# Binding the strand edge of CcmA

The target was the cell shape determination protein CcmA from Halalkalibacter, possibly a single domain of it.

Target sequence: MNMISTNGQEEDMVIECDTLLTGTFNGNLTVLPGAKLCLDALLHGDLYLKKNSIVTIQSTIVGNIYNEGARVELMGLVEGEMIEV

Starting binder, a 92-residue miniprotein: MSELEKKILKKIAKFIKKRQKNKVNKEVTDDYIVVESKNGSITRYSLKMYAKELSKMDEEELLDLLKEKDEKKLFKKILKRIKKRIKKKKKN

Structure prediction before any mutation:
């Protein structure tokens, strides 16, 4: 399991394996098929969820979620829209 | 939980259900709504978080929220108040 702590980083990230993300992330996140993201970071960006991915959201997402067939555990806030694609 | 809080929480739950009207399958408990969408996605919405944040509001705040008849606008007002309150509590 990757444990990543960020502090206002401004770049996109692709989640390829099970990951815990904490802190503040400035950019878009993409979660690949088969990967699980525990998002405990303030996300200033959009979240892209590929088919058969899993995300647990425990903090705030300022952007949108684009969901291609993932499981979402929403325990925090999404200020944008949840969009099925 | 007060009657005002219950009323608002019910409106939140209604908006969440309406927003995901592809219906599907829904599992509804006191703590969660689980919604499956047409593309196979599954989302679990925690109602417990909203109930907890509503219990922190005074009666005047709750009555003001209930004045809003548009469920989408009501939900946005609630999120704004929760976001503001969460930012203050980040230090705790």
């Amino acid at each position: 399991m990757n444990m990543i702590s960020t502090n206002g980083q401004e770049e996109d990230m692709v989640i390829e394996c099970d990951t815990l993300l904490t802190g503040t992330f400035n950019g878009n996140l993409t979660v690949l098929p088969g990967a699980k993201l525990c998002l405990d970071a303030l996300l200033h960006g959009d979240l892209y969820l590929k088919k058969n991915s899993i995300v647990t959201i425990q903090s705030t997402i300022v952007g949108n979620i684009y969901n291609e067939g993932a499981r979402v555990e929403l325990m925090g806030l999404v200020e944008g829209e949840m969009i099925e694609v | 939980m007060s009657e005002l809080e219950k009323k608002i929480l019910k409106k939140i739950a209604k908006f969440i259900k309406k927003r995901q009207k592809n219906k599907v399958n829904k599992e509804v408990t006191d703590d969660y709504i689980v919604v499956e969408s047409k593309n196979g996605s599954i989302t679990r919405y925690s109602l417990k978080m909203y109930a907890k944040e509503l219990s922190k509001m005074d009666e005047e705040e709750l009555l003001d929220l209930l004045k809003e008849k548009d469920e989408k606008k009501l939900f946005k007002k609630i999120l704004k108040r929760i976001k503001k309150r969460i930012k203050k509590k980040k230090k705790n």

The site centred on an exposed target strand around R71 to L74. The binder's strand 2 paired with it, forming backbone hydrogen bonds through I42, R44 and S46. At one end, binder S37 and N39 met target E84. Elsewhere, binder M49 lay against target L77, while binder R19 and K83 formed salt bridges with target E81 and E79, respectively.

All structures here were modelled, and every effect on binding reflects a computed interface score rather than an experiment. Each round made replacements in the template, meaning the best design so far.

## The paired strand

Round 1 made the replacement S46→I, and predicted affinity decreased. The serine had formed a backbone hydrogen bond with target L74 and touched M75. Isoleucine kept both and also reached the side of target E73 and L74. The extra contact brought no benefit, perhaps because a branched, nonpolar side chain sat poorly beside the glutamate.

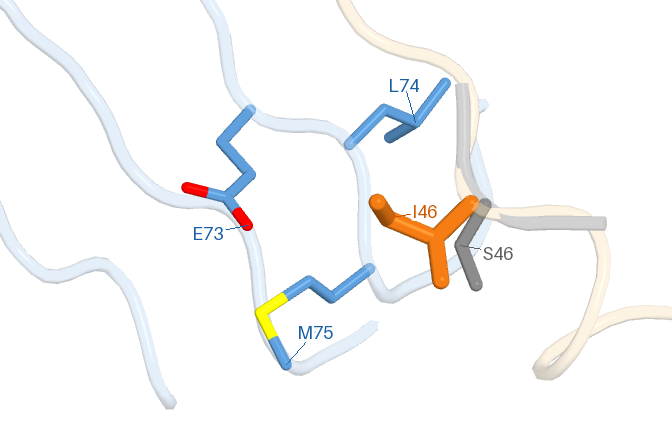
S46→I beside target E73, L74 and M75, with the old side chain gray, the new one orange and target residues blue. Only one of the repeated predictions is pictured each time, with dashes for its possible hydrogen bonds; the text follows the consensus of the predictions, so the two can differ.

Round 2 combined Q20→F, G40→L, R44→V and I86→L, and came out behind in the prediction. Valine preserved the backbone bonds to target V72 and L74. It removed the arginine's unfavorable proximity to target R71, but also its salt bridge with E73. Binder F20 and L40 only grazed the target, and L86 made no lasting contact. The lost salt bridge was a plausible cause, though it was not tested alone.

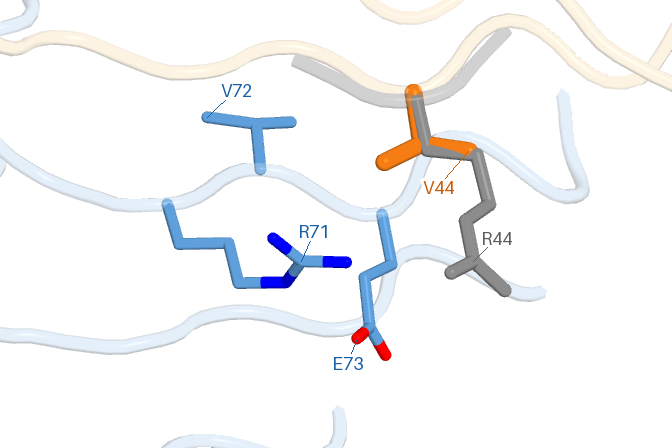
R44→V with target R71, V72 and E73.

Round 3 introduced Y32→M, R44→I, Y45→E and S46→I, and scored far below the template. No reliable binding arrangement emerged, so there were no new contacts to read. Three replacements fell side by side in the pairing strand. They may together have undermined it by removing the partner of target E73 and putting a charge where tyrosine had covered target L74.

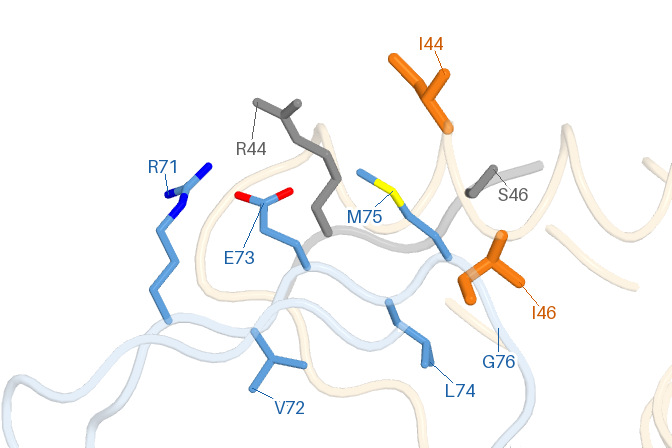
R44→I and S46→I laid onto the template's pose, with target R71 through G76.

With S46→N in round 4, predicted binding was essentially unchanged. Asparagine retained the backbone bond to target L74 but lost the contact with M75, while binder S41 gained hydrogen bonds to target N67 and G69. A compact polar residue was evidently acceptable at 46, although the template kept its serine.

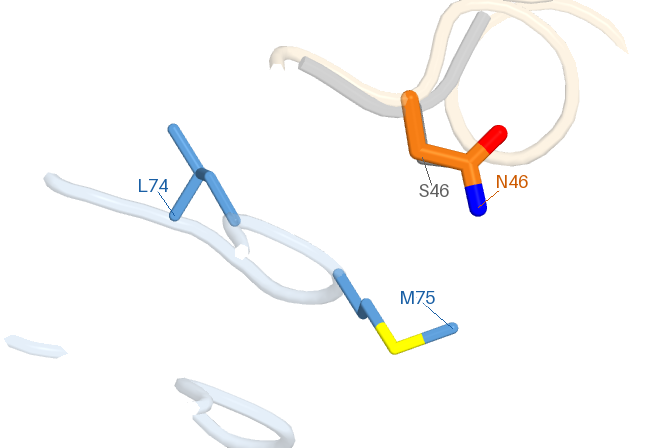
S46→N with target L74 and M75.

Round 5 tried S46→R, which was inferior by the score. Arginine kept the bond to target L74 and the contact with M75, so the contacts did not explain the decline. Alongside isoleucine and asparagine, it suggested that this position preferred small polar side chains to long or greasy ones.

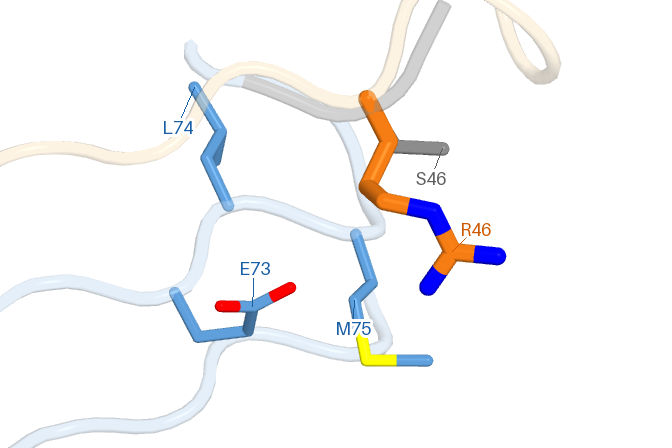
S46→R with target E73, L74 and M75.

In round 6, I42→V scored about level with the template and was not adopted. Both residues formed backbone bonds with target A70 and V72 and rested against R71. Both are also β-branched and well suited to strands, so isoleucine's extra carbon appeared dispensable.

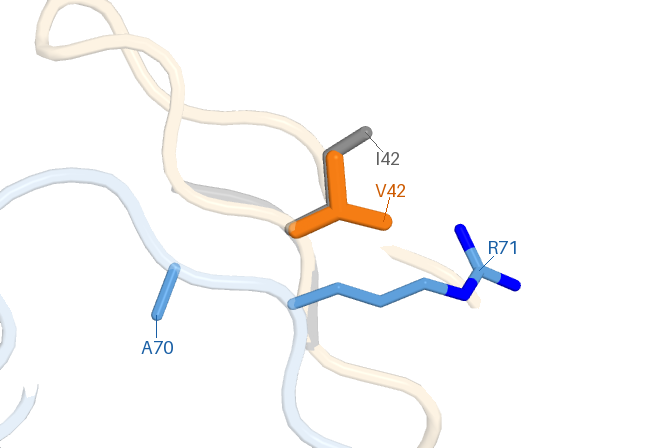
I42→V with target A70 and R71.

## Loops and flanking helices

Round 7 brought together Q20→T, S41→G, M49→Q and K83→D, and predicted binding was reduced. Serine had rested on target G69, whereas glycine only brushed that loop. Residue 49 shifted from target L77 to M75, and residue 20 stayed out of contact. Aspartate at 83 lost the salt bridge to target E79, as expected for a reversed charge. New contacts from binder Y50 to target L77 and binder L79 to target E79 did not compensate.

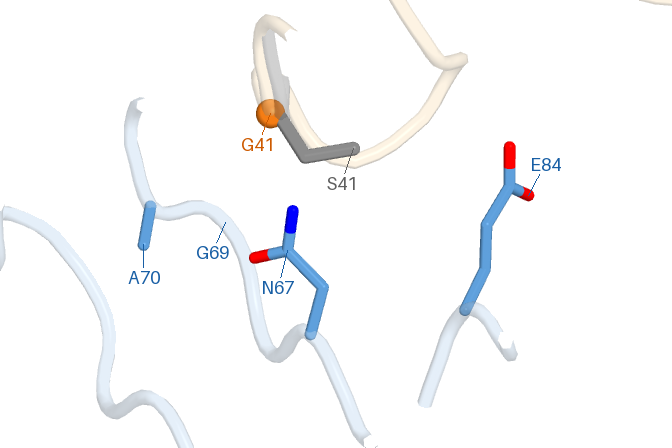
S41→G with target N67, G69, A70 and E84.

The round 8 set, Q20→L, Y45→W, Y50→W and K83→R, scored below the template. Tryptophan 45 still covered target L74, and arginine 83 still paired with target E79. Positions 20 and 50 had no stable target contact before or after. With the interactions preserved, the contacts offered no clear reason for the loss.

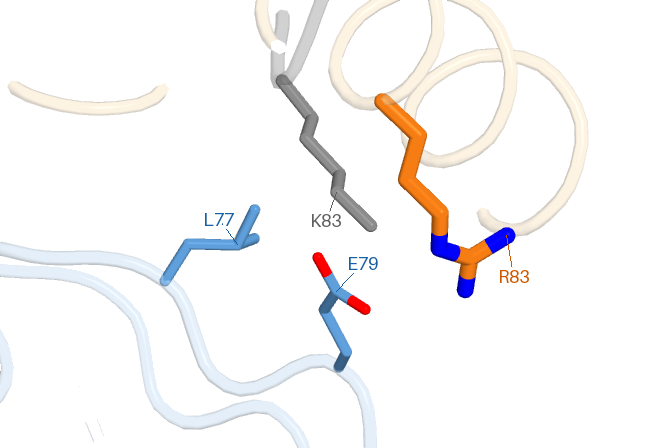
K83→R with target L77 and E79.

Round 9 made the lone replacement S41→D, and predicted affinity decreased sharply. The serine had sat against target G69, but the variant could not be placed on the target with confidence. A carboxylate here would probably face backbone carbonyls and the nearby target E84, an unfavorable setting for negative charge.

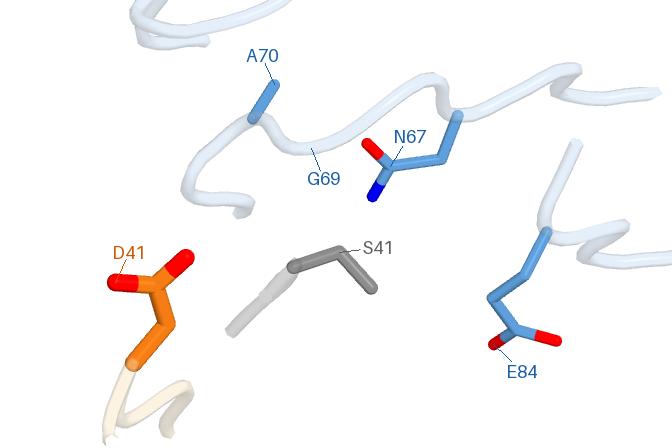
S41→D laid onto the template's pose, with target N67, G69, A70 and E84.

In round 10, N39→R came out behind in the prediction. The asparagine in this binder loop had hydrogen-bonded to the backbone of target N67 and V85. Arginine remained against target E84 but lost those bonds and formed no salt bridge. A short, well-placed amide seemed to be worth more than an opposite charge near an acid.

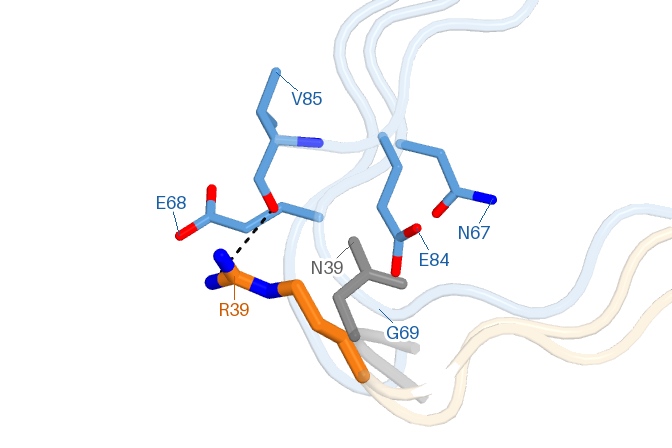
N39→R with target N67, E68, G69, E84 and V85.

## Side chains along the strand

Round 11 tested Y45→P, which left predicted binding about the same and was not kept. Tyrosine had lain against target L74, whereas proline touched M75, and the binder adopted a different pose. Proline lacks a backbone NH and often disrupts strands. The tie therefore did not show that it suited the original arrangement.

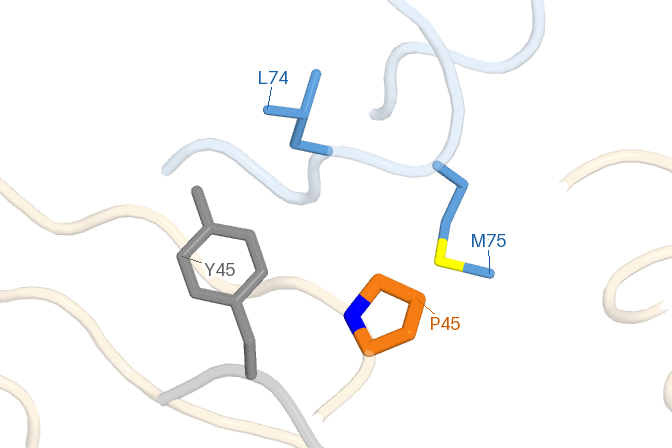
Y45→P, with the old binder laid onto the new pose, beside target L74 and M75.

Round 12 combined N39→F, R44→H, K83→I and I86→W, and was inferior by the score. Phenylalanine lost the loop's hydrogen bonds. Histidine kept the strand pairing but not the salt bridge to target E73, and isoleucine gave up the one to target E79. Binder I83 and W86 both gained contact with target L77, but this nonpolar gain apparently could not repay the polar losses.

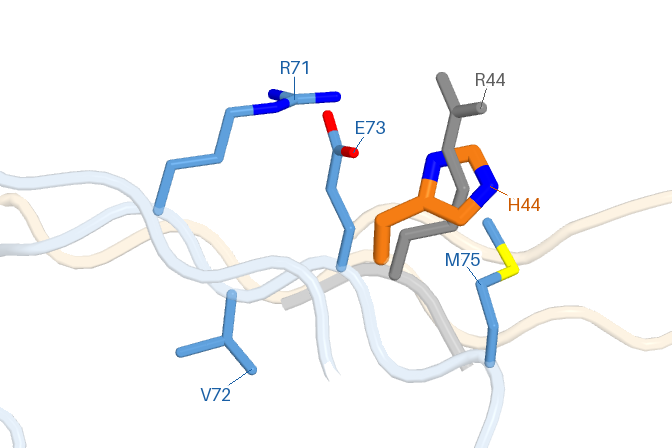
R44→H with target R71, V72, E73 and M75.

Predicted affinity decreased in round 13, with R19→Y, G40→L, I42→T and M49→I. Tyrosine lost the salt bridge to target E81. Threonine maintained the backbone pairing but no longer rested on target R71. Residue 49 moved from target L77 to G76, and residue 40 still only skimmed target G69. No single loss could be assigned the blame.

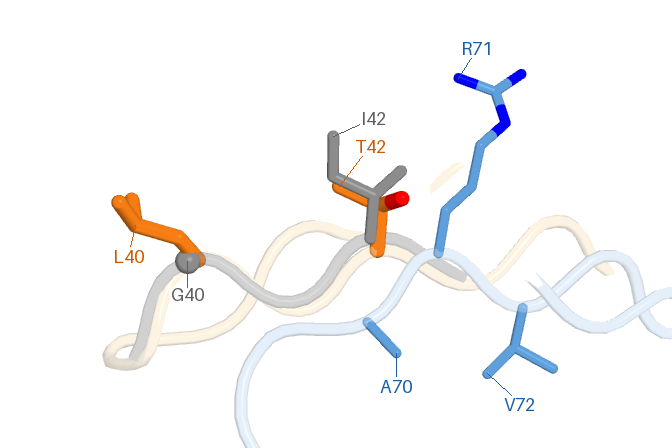
I42→T and G40→L with target A70, R71 and V72.

## Around target E84 and L77

Round 14 made the replacement S37→H and came out ahead in the prediction. Like serine, histidine in strand 1 touched target E84 and hydrogen-bonded to it, and its larger ring may have fitted the glutamate better. Binder S41 also shifted from target G69 to hydrogen-bond with N67, but similar shifts had occurred in lower-scoring variants, so that alone was an unlikely explanation. This design became the template.

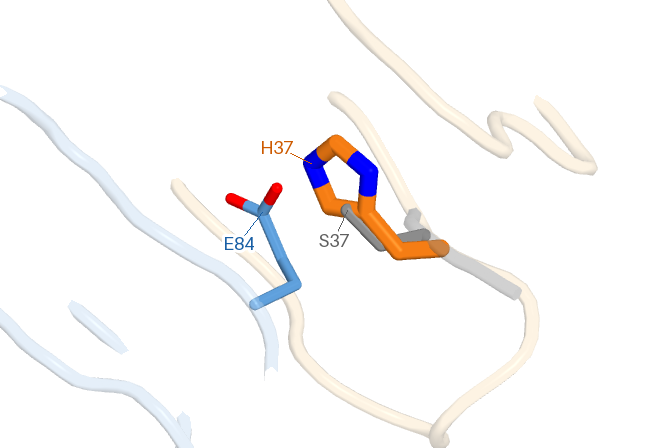
S37→H with target E84.

Round 15 added T43→I, S46→N, K56→E and L79→H, and scored above the new template. Threonine 43 had touched target V72 and M82, and isoleucine offered those same residues a fully nonpolar surface. Binder residue 79, in helix 4, went from grazing target L77 to resting on it, joined by binder K83. N46 kept its backbone bond to target L74, and E56 made no lasting contact. Improved hydrophobic contact was a reasonable inference, but only S46→N had been tested alone, with a neutral result. All four replacements were carried forward.

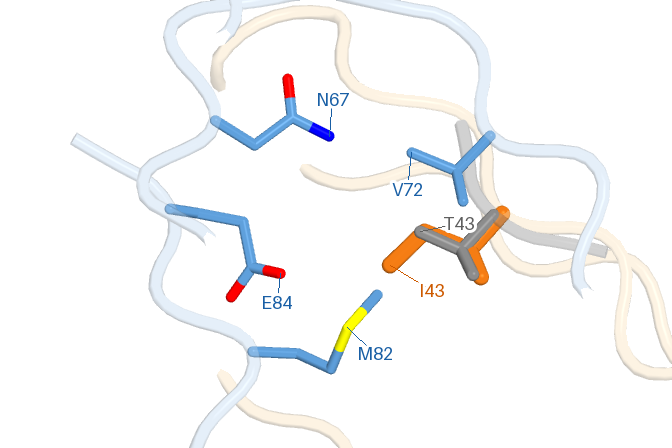
T43→I with target N67, V72, M82 and E84.

In round 16, K91→L left predicted binding practically unchanged, and the template stood. Neither side chain, near the end of helix 4, engaged the target steadily. Binder I86 lost its contact with target L77 at no evident cost.

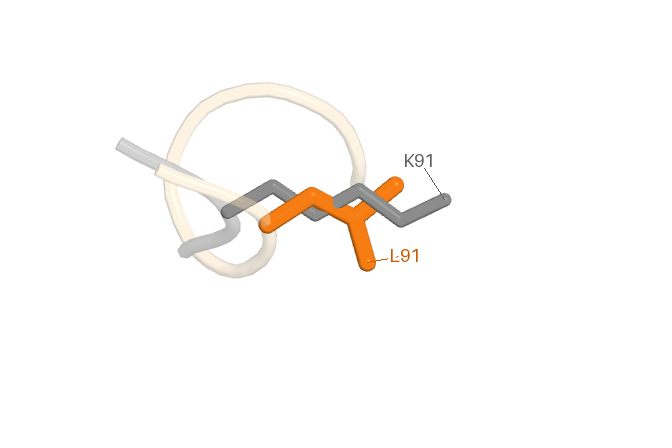
K91→L, with no target residue close enough to be drawn.

## What this target wants from a binder

The best design came from round 15 and carried S37→H, T43→I, S46→N, K56→E and L79→H. It scored far above the starting binder, with a confidently predicted interface.

Final sequence: MSELEKKILKKIAKFIKKRQKNKVNKEVTDDYIVVEHKNGSIIRYNLKMYAKELSEMDEEELLDLLKEKDEKKLFKKIHKRIKKRIKKKKKN

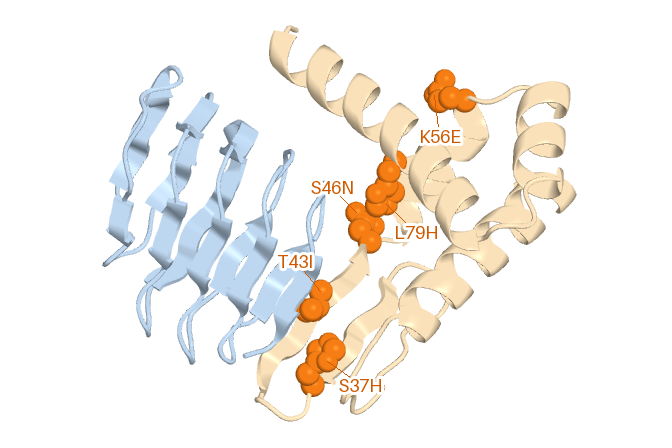
The final complex, with the target pale blue, the binder pale orange and side chains that differ from the start as orange spheres.

The predictions favored a strand paired with target A70, V72 and L74 through the backbone of binder positions 42, 44 and 46. Along it, they favored isoleucine or valine at 42 and serine or asparagine at 46. The best design also placed isoleucine 43 against target V72 and M82, and tyrosine 45 against target L74.

Near target N67 and E84, the preferred binder residues were uncharged or weakly basic hydrogen bonders: H37, N39 and S41. In the final model H37 rested on target E84 without a listed hydrogen bond, so its shape may have mattered most. Binder M49, H79, I82, K83 and I86 surrounded target L77.

Positive charges at binder 19, 44 and 83 matched target E81, E73 and E79. Every variant that removed one scored lower, although always alongside other replacements. The clearest things to avoid, according to the predictions, were aspartate at 41, arginine in place of the amide at 39, and isoleucine or arginine at 46.